# Fitting a minibinder to a helical Brevibacillus protein

The surface this binder covers is mostly helical and has two patches. One is rich in methionine, while the other mixes aliphatic and polar side chains and runs past a tyrosine into the chain's tail. Both belong to the target, the UPF0342 protein BRLA_c008980 from Brevibacillus.

Target sequence: MNYDKAHELARAIKDSDEYKAFLAAQQNVSADPEASRMLADFRQKQFELQMKQMSGQEVGQADMEQIQKLYETVQLHQEIRKVLEAERVLGQIMEDVNRIIAEPLQVLYGIEN

Starting minibinder, 63 residues: SNLLVELLGMMNFFVAYRIPADEAREAFEGFIRRKRRSGEFTERELRFVQRLFAPFAEELARQ

The two are predicted to dock like this:
Amino acid sequence: MNYDKAHELARAIKDSDEYKAFLAAQQNVSADPEASRMLADFRQKQFELQMKQMSGQEVGQADMEQIQKLYETVQLHQEIRKVLEAERVLGQIMEDVNRIIAEPLQVLYGIEN
Amino acid sequence: SNLLVELLGMMNFFVAYRIPADEAREAFEGFIRRKRRSGEFTERELRFVQRLFAPFAEELARQ
């Protein structure tokens, strides 16, 4: 298969306003040591919970309380809010791309016995 | 309930976070157990995504 179209997609993402907004906000957070620490703590807990959910492990009440408190704390910082919003938007873009790519593949496993 | 979209999202996550191959395999096996338990998908559908994941896991182990 020729991968030129996949490379064109990657360039389009990199050139997008959504990607540029993320990069700018992340640079501002990176320039602030306290904001960087706050975001890293939130991202680490978010990562742990995503791994639990993916593997089917139970996410406990203490886990939910901890991430909610971290989320409330990081929301106090404007540039962290911008990073998290940009991540959400980029995540939506990737979900849309995955739906497009998956559509022809779904036909294949409908045929398999 | 799009099994392939969920698989692709999971694979993107493993690459983005540099998840070690053994942890990725364990998480994938948990994902399959959950989907089988749900009754939403046939064994044929589950086997197909397992076949797609296998070469990805091999590539992840080489990195």
């Amino acid at each position: 298969m020729n991968y030129d179209k996949a490379h064109e997609l990657a360039r389009a993402i990199k050139d997008s306003d959504e990607y540029k907004a993320f990069l700018a906000a992340q640079q501002n957070v990176s320039a602030d040591p306290e904001a960087s620490r706050m975001l890293a703590d939130f991202r680490q807990k978010q990562f742990e919970l995503q791994m639990k959910q993916m593997s089917g492990q139970e996410v406990g009440q203490a886990d939910m309380e901890q991430i909610q408190k971290l989320y409330e704390t990081v929301q106090l910082h404007q540039e962290i809010r911008k990073v998290l919003e940009a991540e959400r938007v980029l995540g939506q873009i990737m979900e849309d791309v995955n739906r497009i790519i998956a559509e022809p593949l779904q036909v294949l496993y409908g045929i398999e016995n | 309930s799009n099994l392939l979209v969920e698989l692709l999202g999971m694979m993107n996550f493993f690459v983005a976070y540099r998840i070690p191959a053994d942890e990725a395999r364990e998480a994938f096996e948990g994902f399959i157990r959950r989907k089988r338990r749900s009754g939403e998908f046939t064994e044929r559908e589950l086997r197909f995504v397992q076949r797609l994941f296998a070469p990805f896991a091999e590539e992840l182990a080489r990195q």

All structures and binding outcomes here are computed, not measured.

The binder's first helix spans both patches, its second lies by target Met54, and its third meets target Tyr109. Each round makes one or more changes to the best design so far.

## The first two helices and their approach to the target

Problem 1: How does binding shift, if at all, with p.Leu8Thr, p.Tyr17Ile and p.Ala27Asn?

Solution: Predicted binding shifts sharply downward. Binder Leu8 originally rests against target Asn98, Ile101 and Ala102, binder Tyr17 meets target Phe47, and binder Ala27 grazes the methionine patch. The variant cannot be placed reliably, so its contacts offer no explanation.

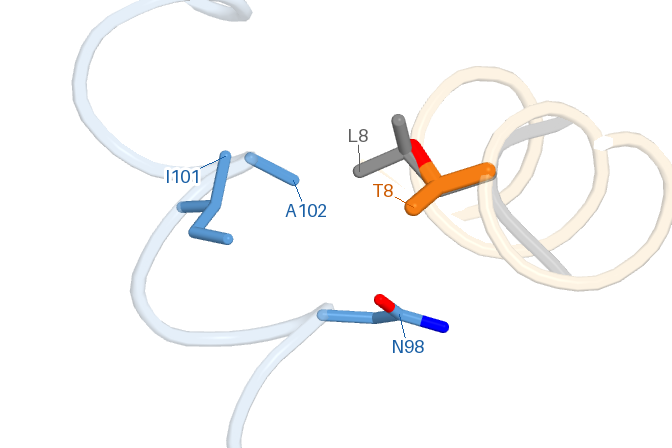
The p.Leu8Thr change, overlaid on the earlier pose, with the old side chain gray, the new orange, and target Asn98, Ile101 and Ala102 blue. These views use one predicted model apiece and draw its polar contacts as dashes; the description keeps to bonds found in a majority of the models.

Problem 2: Do p.Leu8Pro and p.Arg34Leu enhance affinity over the best design so far?

Solution: No, predicted affinity is diminished, and the pose is uncertain. Proline may distort the first helix, and leucine cannot reproduce binder Arg34's hydrogen bonds to the backbone of target Gln53 and Met54.

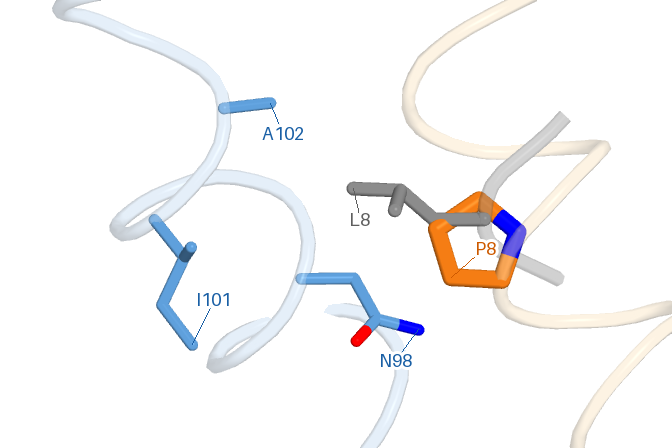
The p.Leu8Pro change beside target Asn98, Ile101 and Ala102.

Problem 3: What is the verdict on p.Asn2Asp: tighter, looser or the same?

Solution: About the same, as modelled. This binder loop residue trades a hydrogen bond to target Gln106 for a salt bridge with target Arg99, plausibly an even exchange.

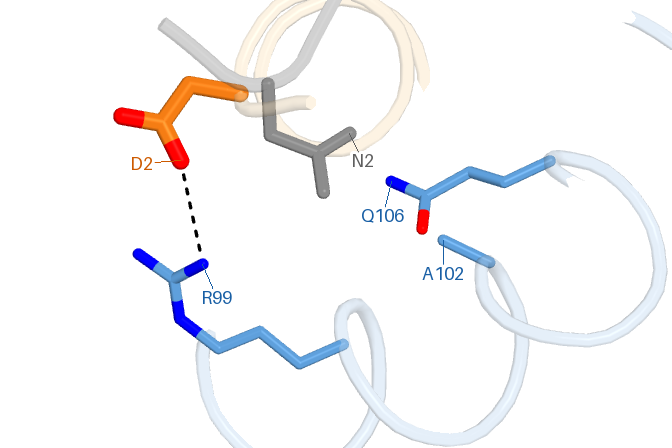
The p.Asn2Asp change near target Arg99, Ala102 and Gln106.

Problem 4: Does p.Phe31Lys enhance binding?

Solution: No, predicted binding is essentially unaltered. On the second helix, binder Phe31 only brushes target Met54 and Ser55. Lysine makes no lasting contact, but there is apparently little to lose.

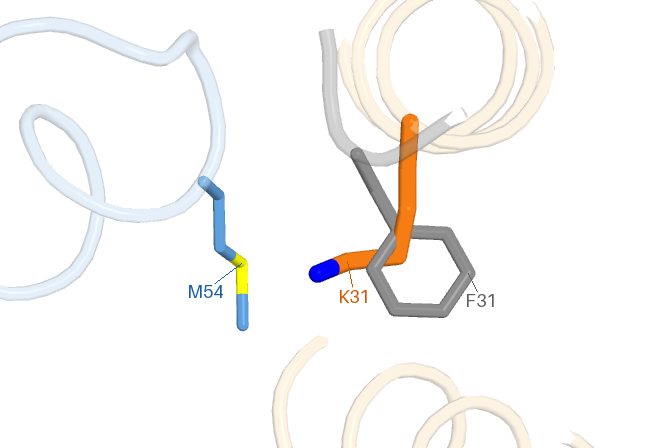
The p.Phe31Lys change beside target Met54.

Problem 5: What do p.Met10Ile, p.Ala27Gln and p.Gly30Ser do to the interaction?

Solution: They are predicted to loosen it. Binder Met10 lies against target Met54, which binder Ala27 and Gly30 also skim. Larger side chains at 27 and 30 might crowd this patch, but no dependable pose confirms that.

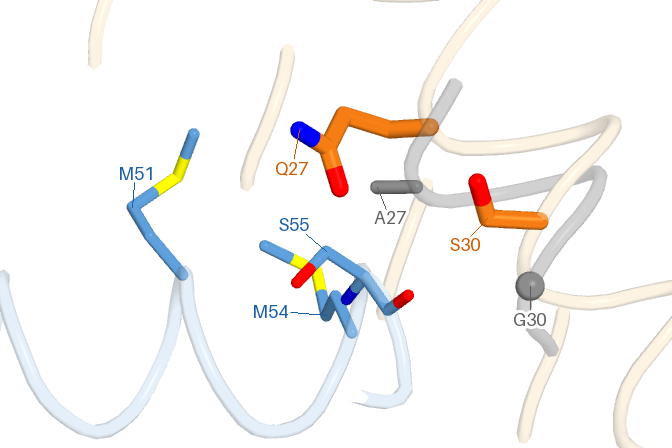
The p.Ala27Gln and p.Gly30Ser changes facing target Met51, Met54 and Ser55.

Problem 6: Do p.Asn2Phe and p.Arg34Asn strengthen or weaken the complex?

Solution: Neither, by prediction, so the starting design stays. Both positions give up hydrogen bonds, and the first helix sheds some packing. New contacts may compensate: binder Phe2 meets target Ala102 and Gln106, and binder Asn34 meets target Gly56.

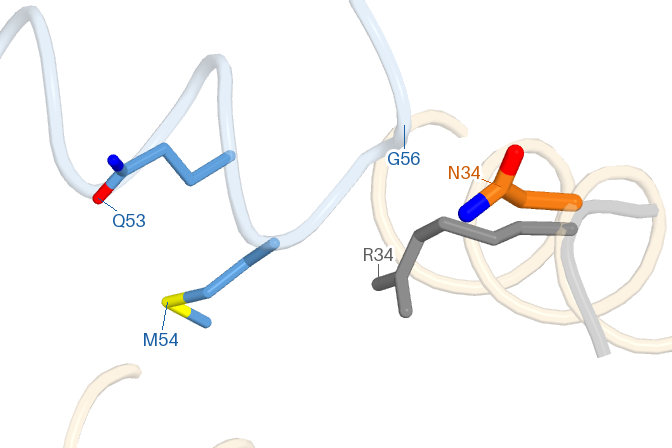
The p.Arg34Asn change near target Gln53, Met54 and Gly56.

Problem 7: How does binding shift with p.Leu4Ile and p.Ala27Thr?

Solution: Predicted binding shifts upward, and both changes carry forward. Binder position 4 keeps target Leu105 and Gln106 while exchanging Tyr109 for Ala102. Binder Thr27 settles against target Met51, Met54 and Ser55, which alanine hardly reaches. These beta-branched side chains may fill space better, though neither is tested alone.

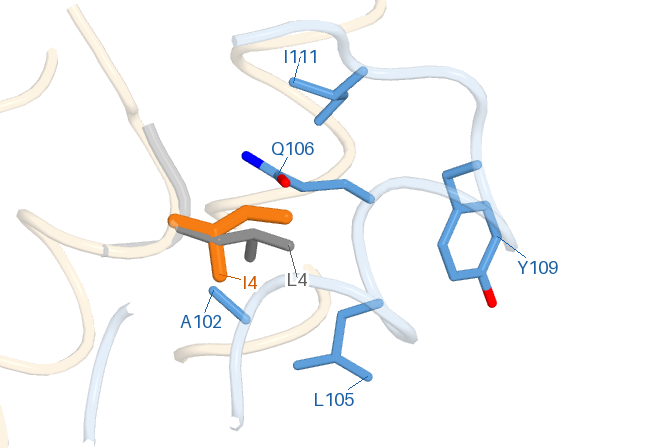
The p.Leu4Ile change among target Ala102, Leu105, Gln106 and Tyr109.

## Around target Leu105 and Tyr109

Problem 8: Does the p.Glu45Gln variant show enhanced affinity?

Solution: No, computed affinity is comparable, and the change is set aside. This third-helix position switches from target Ile111 to Tyr109, and its charge seems dispensable.

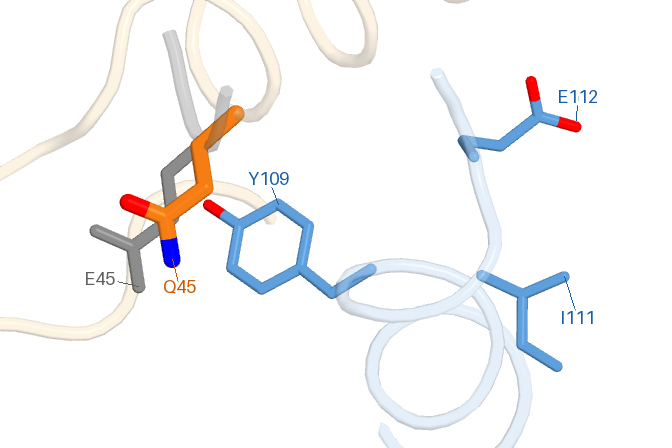
The p.Glu45Gln change near target Tyr109, Ile111 and Glu112.

Problem 9: Is binding tighter, looser or the same with p.Arg51Gln and p.Leu52Glu?

Solution: Looser, by prediction. Contacts explain little: binder position 51 has no stable partner either way, and position 52 loses only a glancing touch on target Leu105. Replacing a hydrophobic residue with a charged one may unsettle the third helix's packing.

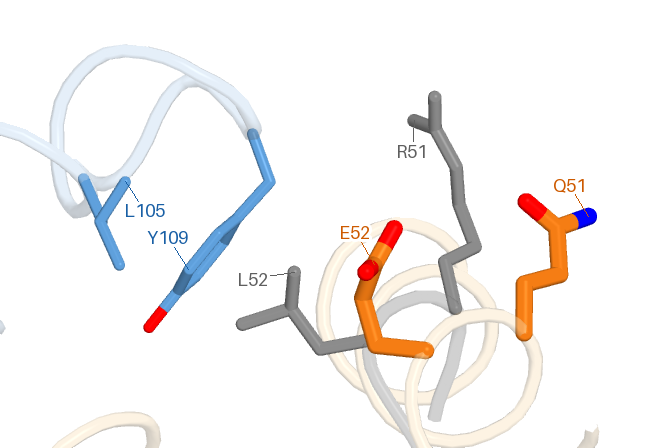
The p.Arg51Gln and p.Leu52Glu changes near target Leu105 and Tyr109.

Problem 10: Does p.Ile4Tyr enhance binding?

Solution: No, it reduces predicted binding. The ring reaches target Tyr109 but loses Ala102, echoing the original leucine. Isoleucine's fit by target Ala102 may matter more than the hydrogen bond gained between binder Arg44 and target Asn113.

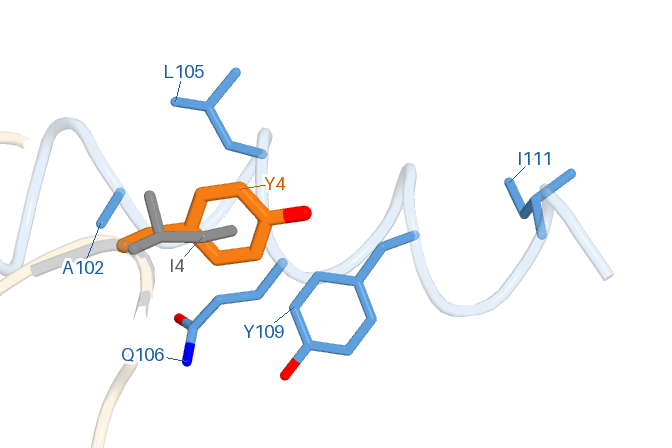
The p.Ile4Tyr change among target Ala102, Leu105, Gln106 and Tyr109.

## The methionine patch and target Asn98

Problem 11: What does p.Ile19Val do to the interaction?

Solution: It tightens the modelled interaction and is kept. In the binder loop after the first helix, isoleucine at this stage contacts only target Phe47, whereas valine also meets Met51. Binder Phe14 gains target Met51 too, suggesting that the smaller side chain lets the surfaces nest closer.

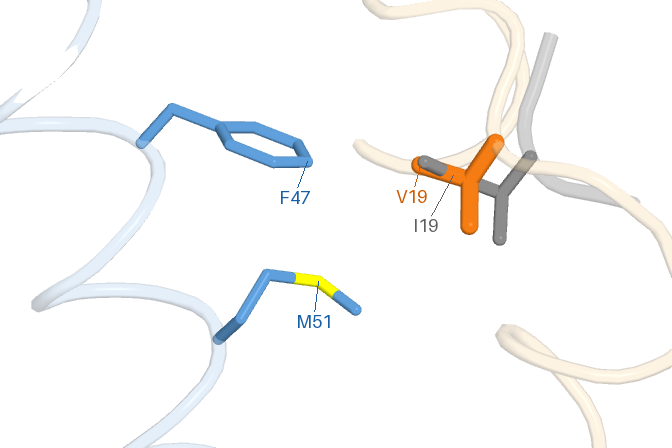
The p.Ile19Val change beside target Phe47 and Met51.

Problem 12: Do p.Val5Gln and p.Val19Ala strengthen or weaken the complex?

Solution: They weaken the predicted complex greatly. Binder Gln5 adds target Asn98 to its contact with Arg99, but binder positions 19 and 23 both lose target Met51. Alanine may be too short, although glutamine could share the blame.

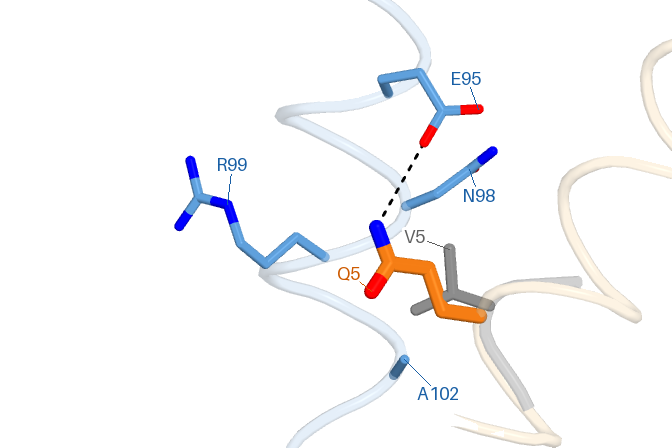
The p.Val5Gln change near target Glu95, Asn98, Arg99 and Ala102.

Problem 13: Which way, if any, does binding shift with p.Thr27Tyr and p.Arg44Thr?

Solution: Steeply downward in the prediction, with no trustworthy pose. Tyrosine may be too bulky for threonine's place against the methionines. At binder position 44, threonine probably cannot match arginine's reach to the backbone of target Glu112 and Asn113.

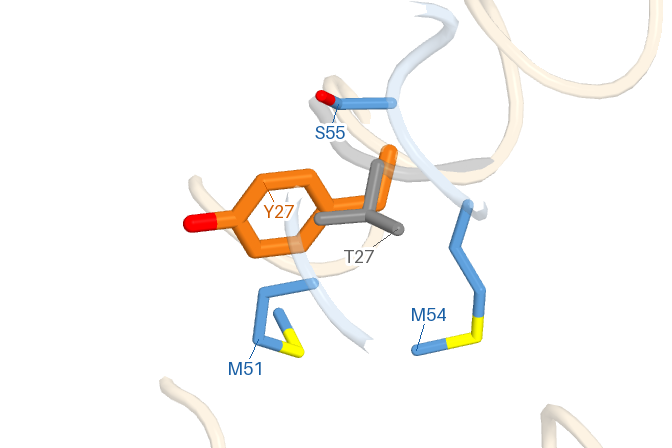
The p.Thr27Tyr change facing target Met51, Met54 and Ser55.

Problem 14: Is affinity enhanced by p.Leu8Ser, p.Gly9Ala and p.Phe13Leu?

Solution: No, expected affinity is much diminished. Binder Ser8 loses leucine's packing against target Asn98 and Ala102, while binder Ala9 makes only faint contact. Binder Leu13 retains the ring's partners, target Phe47, Gln50, Met51 and Met54. That points toward position 8 without isolating it.

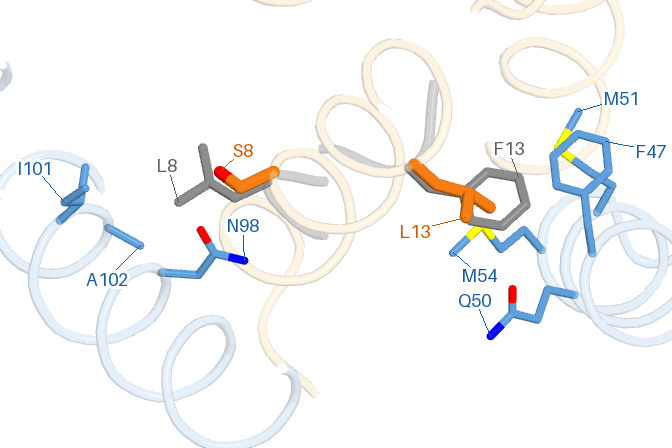
The p.Phe13Leu and p.Leu8Ser changes with target Phe47, Met51, Met54, Asn98 and Ala102.

Problem 15: What is the verdict on p.Asn12Gln, p.Glu23Gln and p.Glu45Gln?

Solution: Tighter predicted binding, and all three carry forward. Binder position 12 still hydrogen-bonds to target Asn98, while positions 23 and 45 still lean on target Met51 and Tyr109, respectively, so contacts do not explain the gain. Since p.Glu45Gln alone is neutral in round 8, longer reach at 12 or lost charge at 23 seems likelier to help.

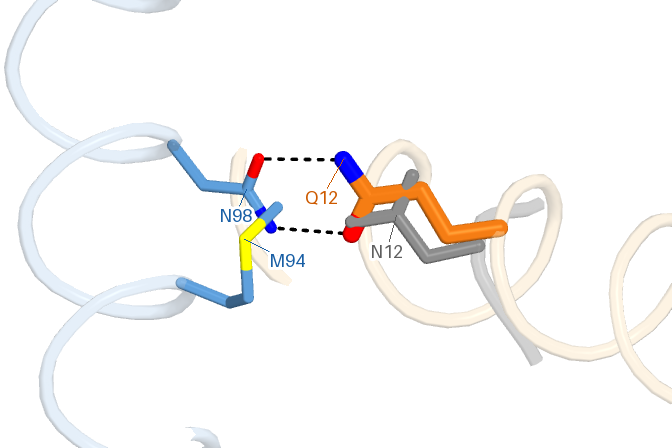
The p.Asn12Gln change beside target Met94 and Asn98.

Problem 16: Does p.Val19Met enhance binding?

Solution: No, it reduces computed binding. Both residues contact target Phe47 and Met51, leaving the cause unclear. A long, flexible methionine may cost more to hold in place than compact valine.

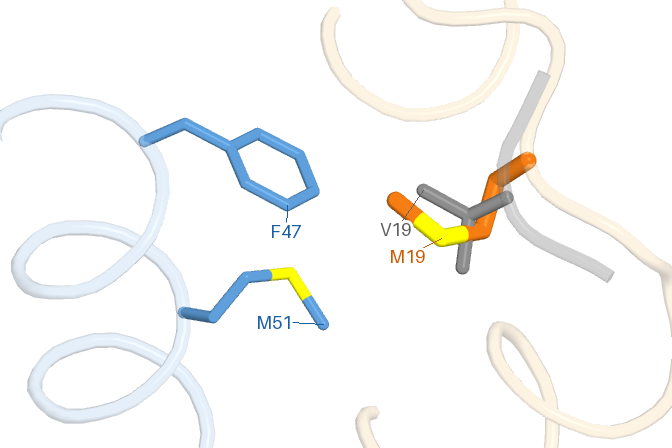
The p.Val19Met change beside target Phe47 and Met51.

## The aromatic contacts at target Phe47 and Tyr109

Problem 17: Do p.Tyr17Asn and p.Phe48Val strengthen or weaken the complex?

Solution: They are predicted to strengthen it, and both are kept. Binder Asn17 still meets target Phe47, and binder Val48 retains target Leu108, Tyr109 and Glu112. Binder Leu52 now reaches target Leu108, perhaps because less bulk allows a closer approach. Neither change can claim sole credit.

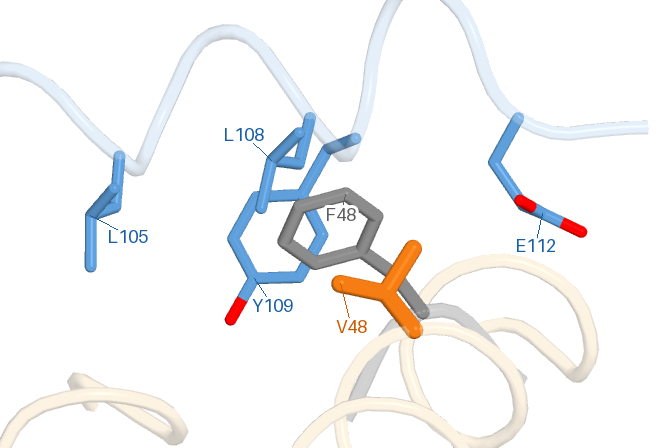
The p.Phe48Val change among target Leu105, Leu108, Tyr109 and Glu112.

## What this target wants across the interface

The best design overall combines p.Leu4Ile, p.Asn12Gln, p.Tyr17Asn, p.Ile19Val, p.Glu23Gln, p.Ala27Thr, p.Glu45Gln and p.Phe48Val. Its predicted binding is far better than the starting design's.

Its sequence: SNLIVELLGMMQFFVANRVPADQARETFEGFIRRKRRSGEFTERQLRVVQRLFAPFAEELARQ

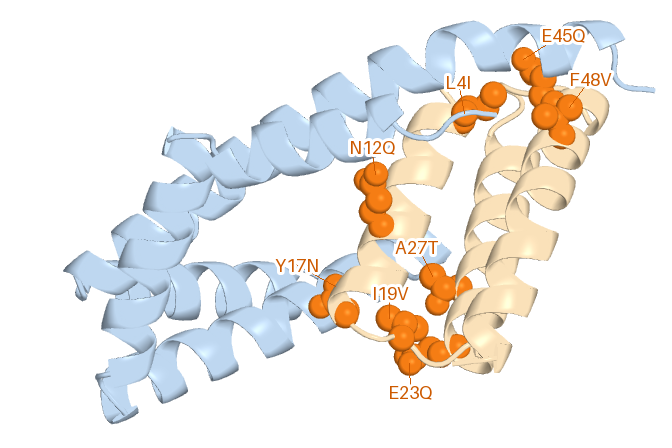
The whole complex, with the target pale blue, the binder pale orange, and side chains that differ from the start as orange spheres.

Against target Phe47, Met51 and Met54, the predictions favor hydrophobic packing from binder Met10, Phe13 and Phe14, supported by compact Val19 and Thr27 and neutral amides at 17 and 23.

From target Asn98 to Tyr109, they favor aliphatic side chains at binder positions 4, 5, 8, 48 and 52, with Gln12 supplying a hydrogen bond. In the best model, binder Arg44 and Arg47 hydrogen-bond to the backbone of the target's tail, and binder Arg51 forms a salt bridge with target Glu112. Binder positions 2, 31, 34 and 45 appear more forgiving.

The predictions argue directly against tyrosine at binder position 4 and methionine at 19. Less certainly, because these changes come in groups, they also disfavor small polar residues or proline at 8, alanine at 19, anything larger than threonine at 27, and glutamate at 52.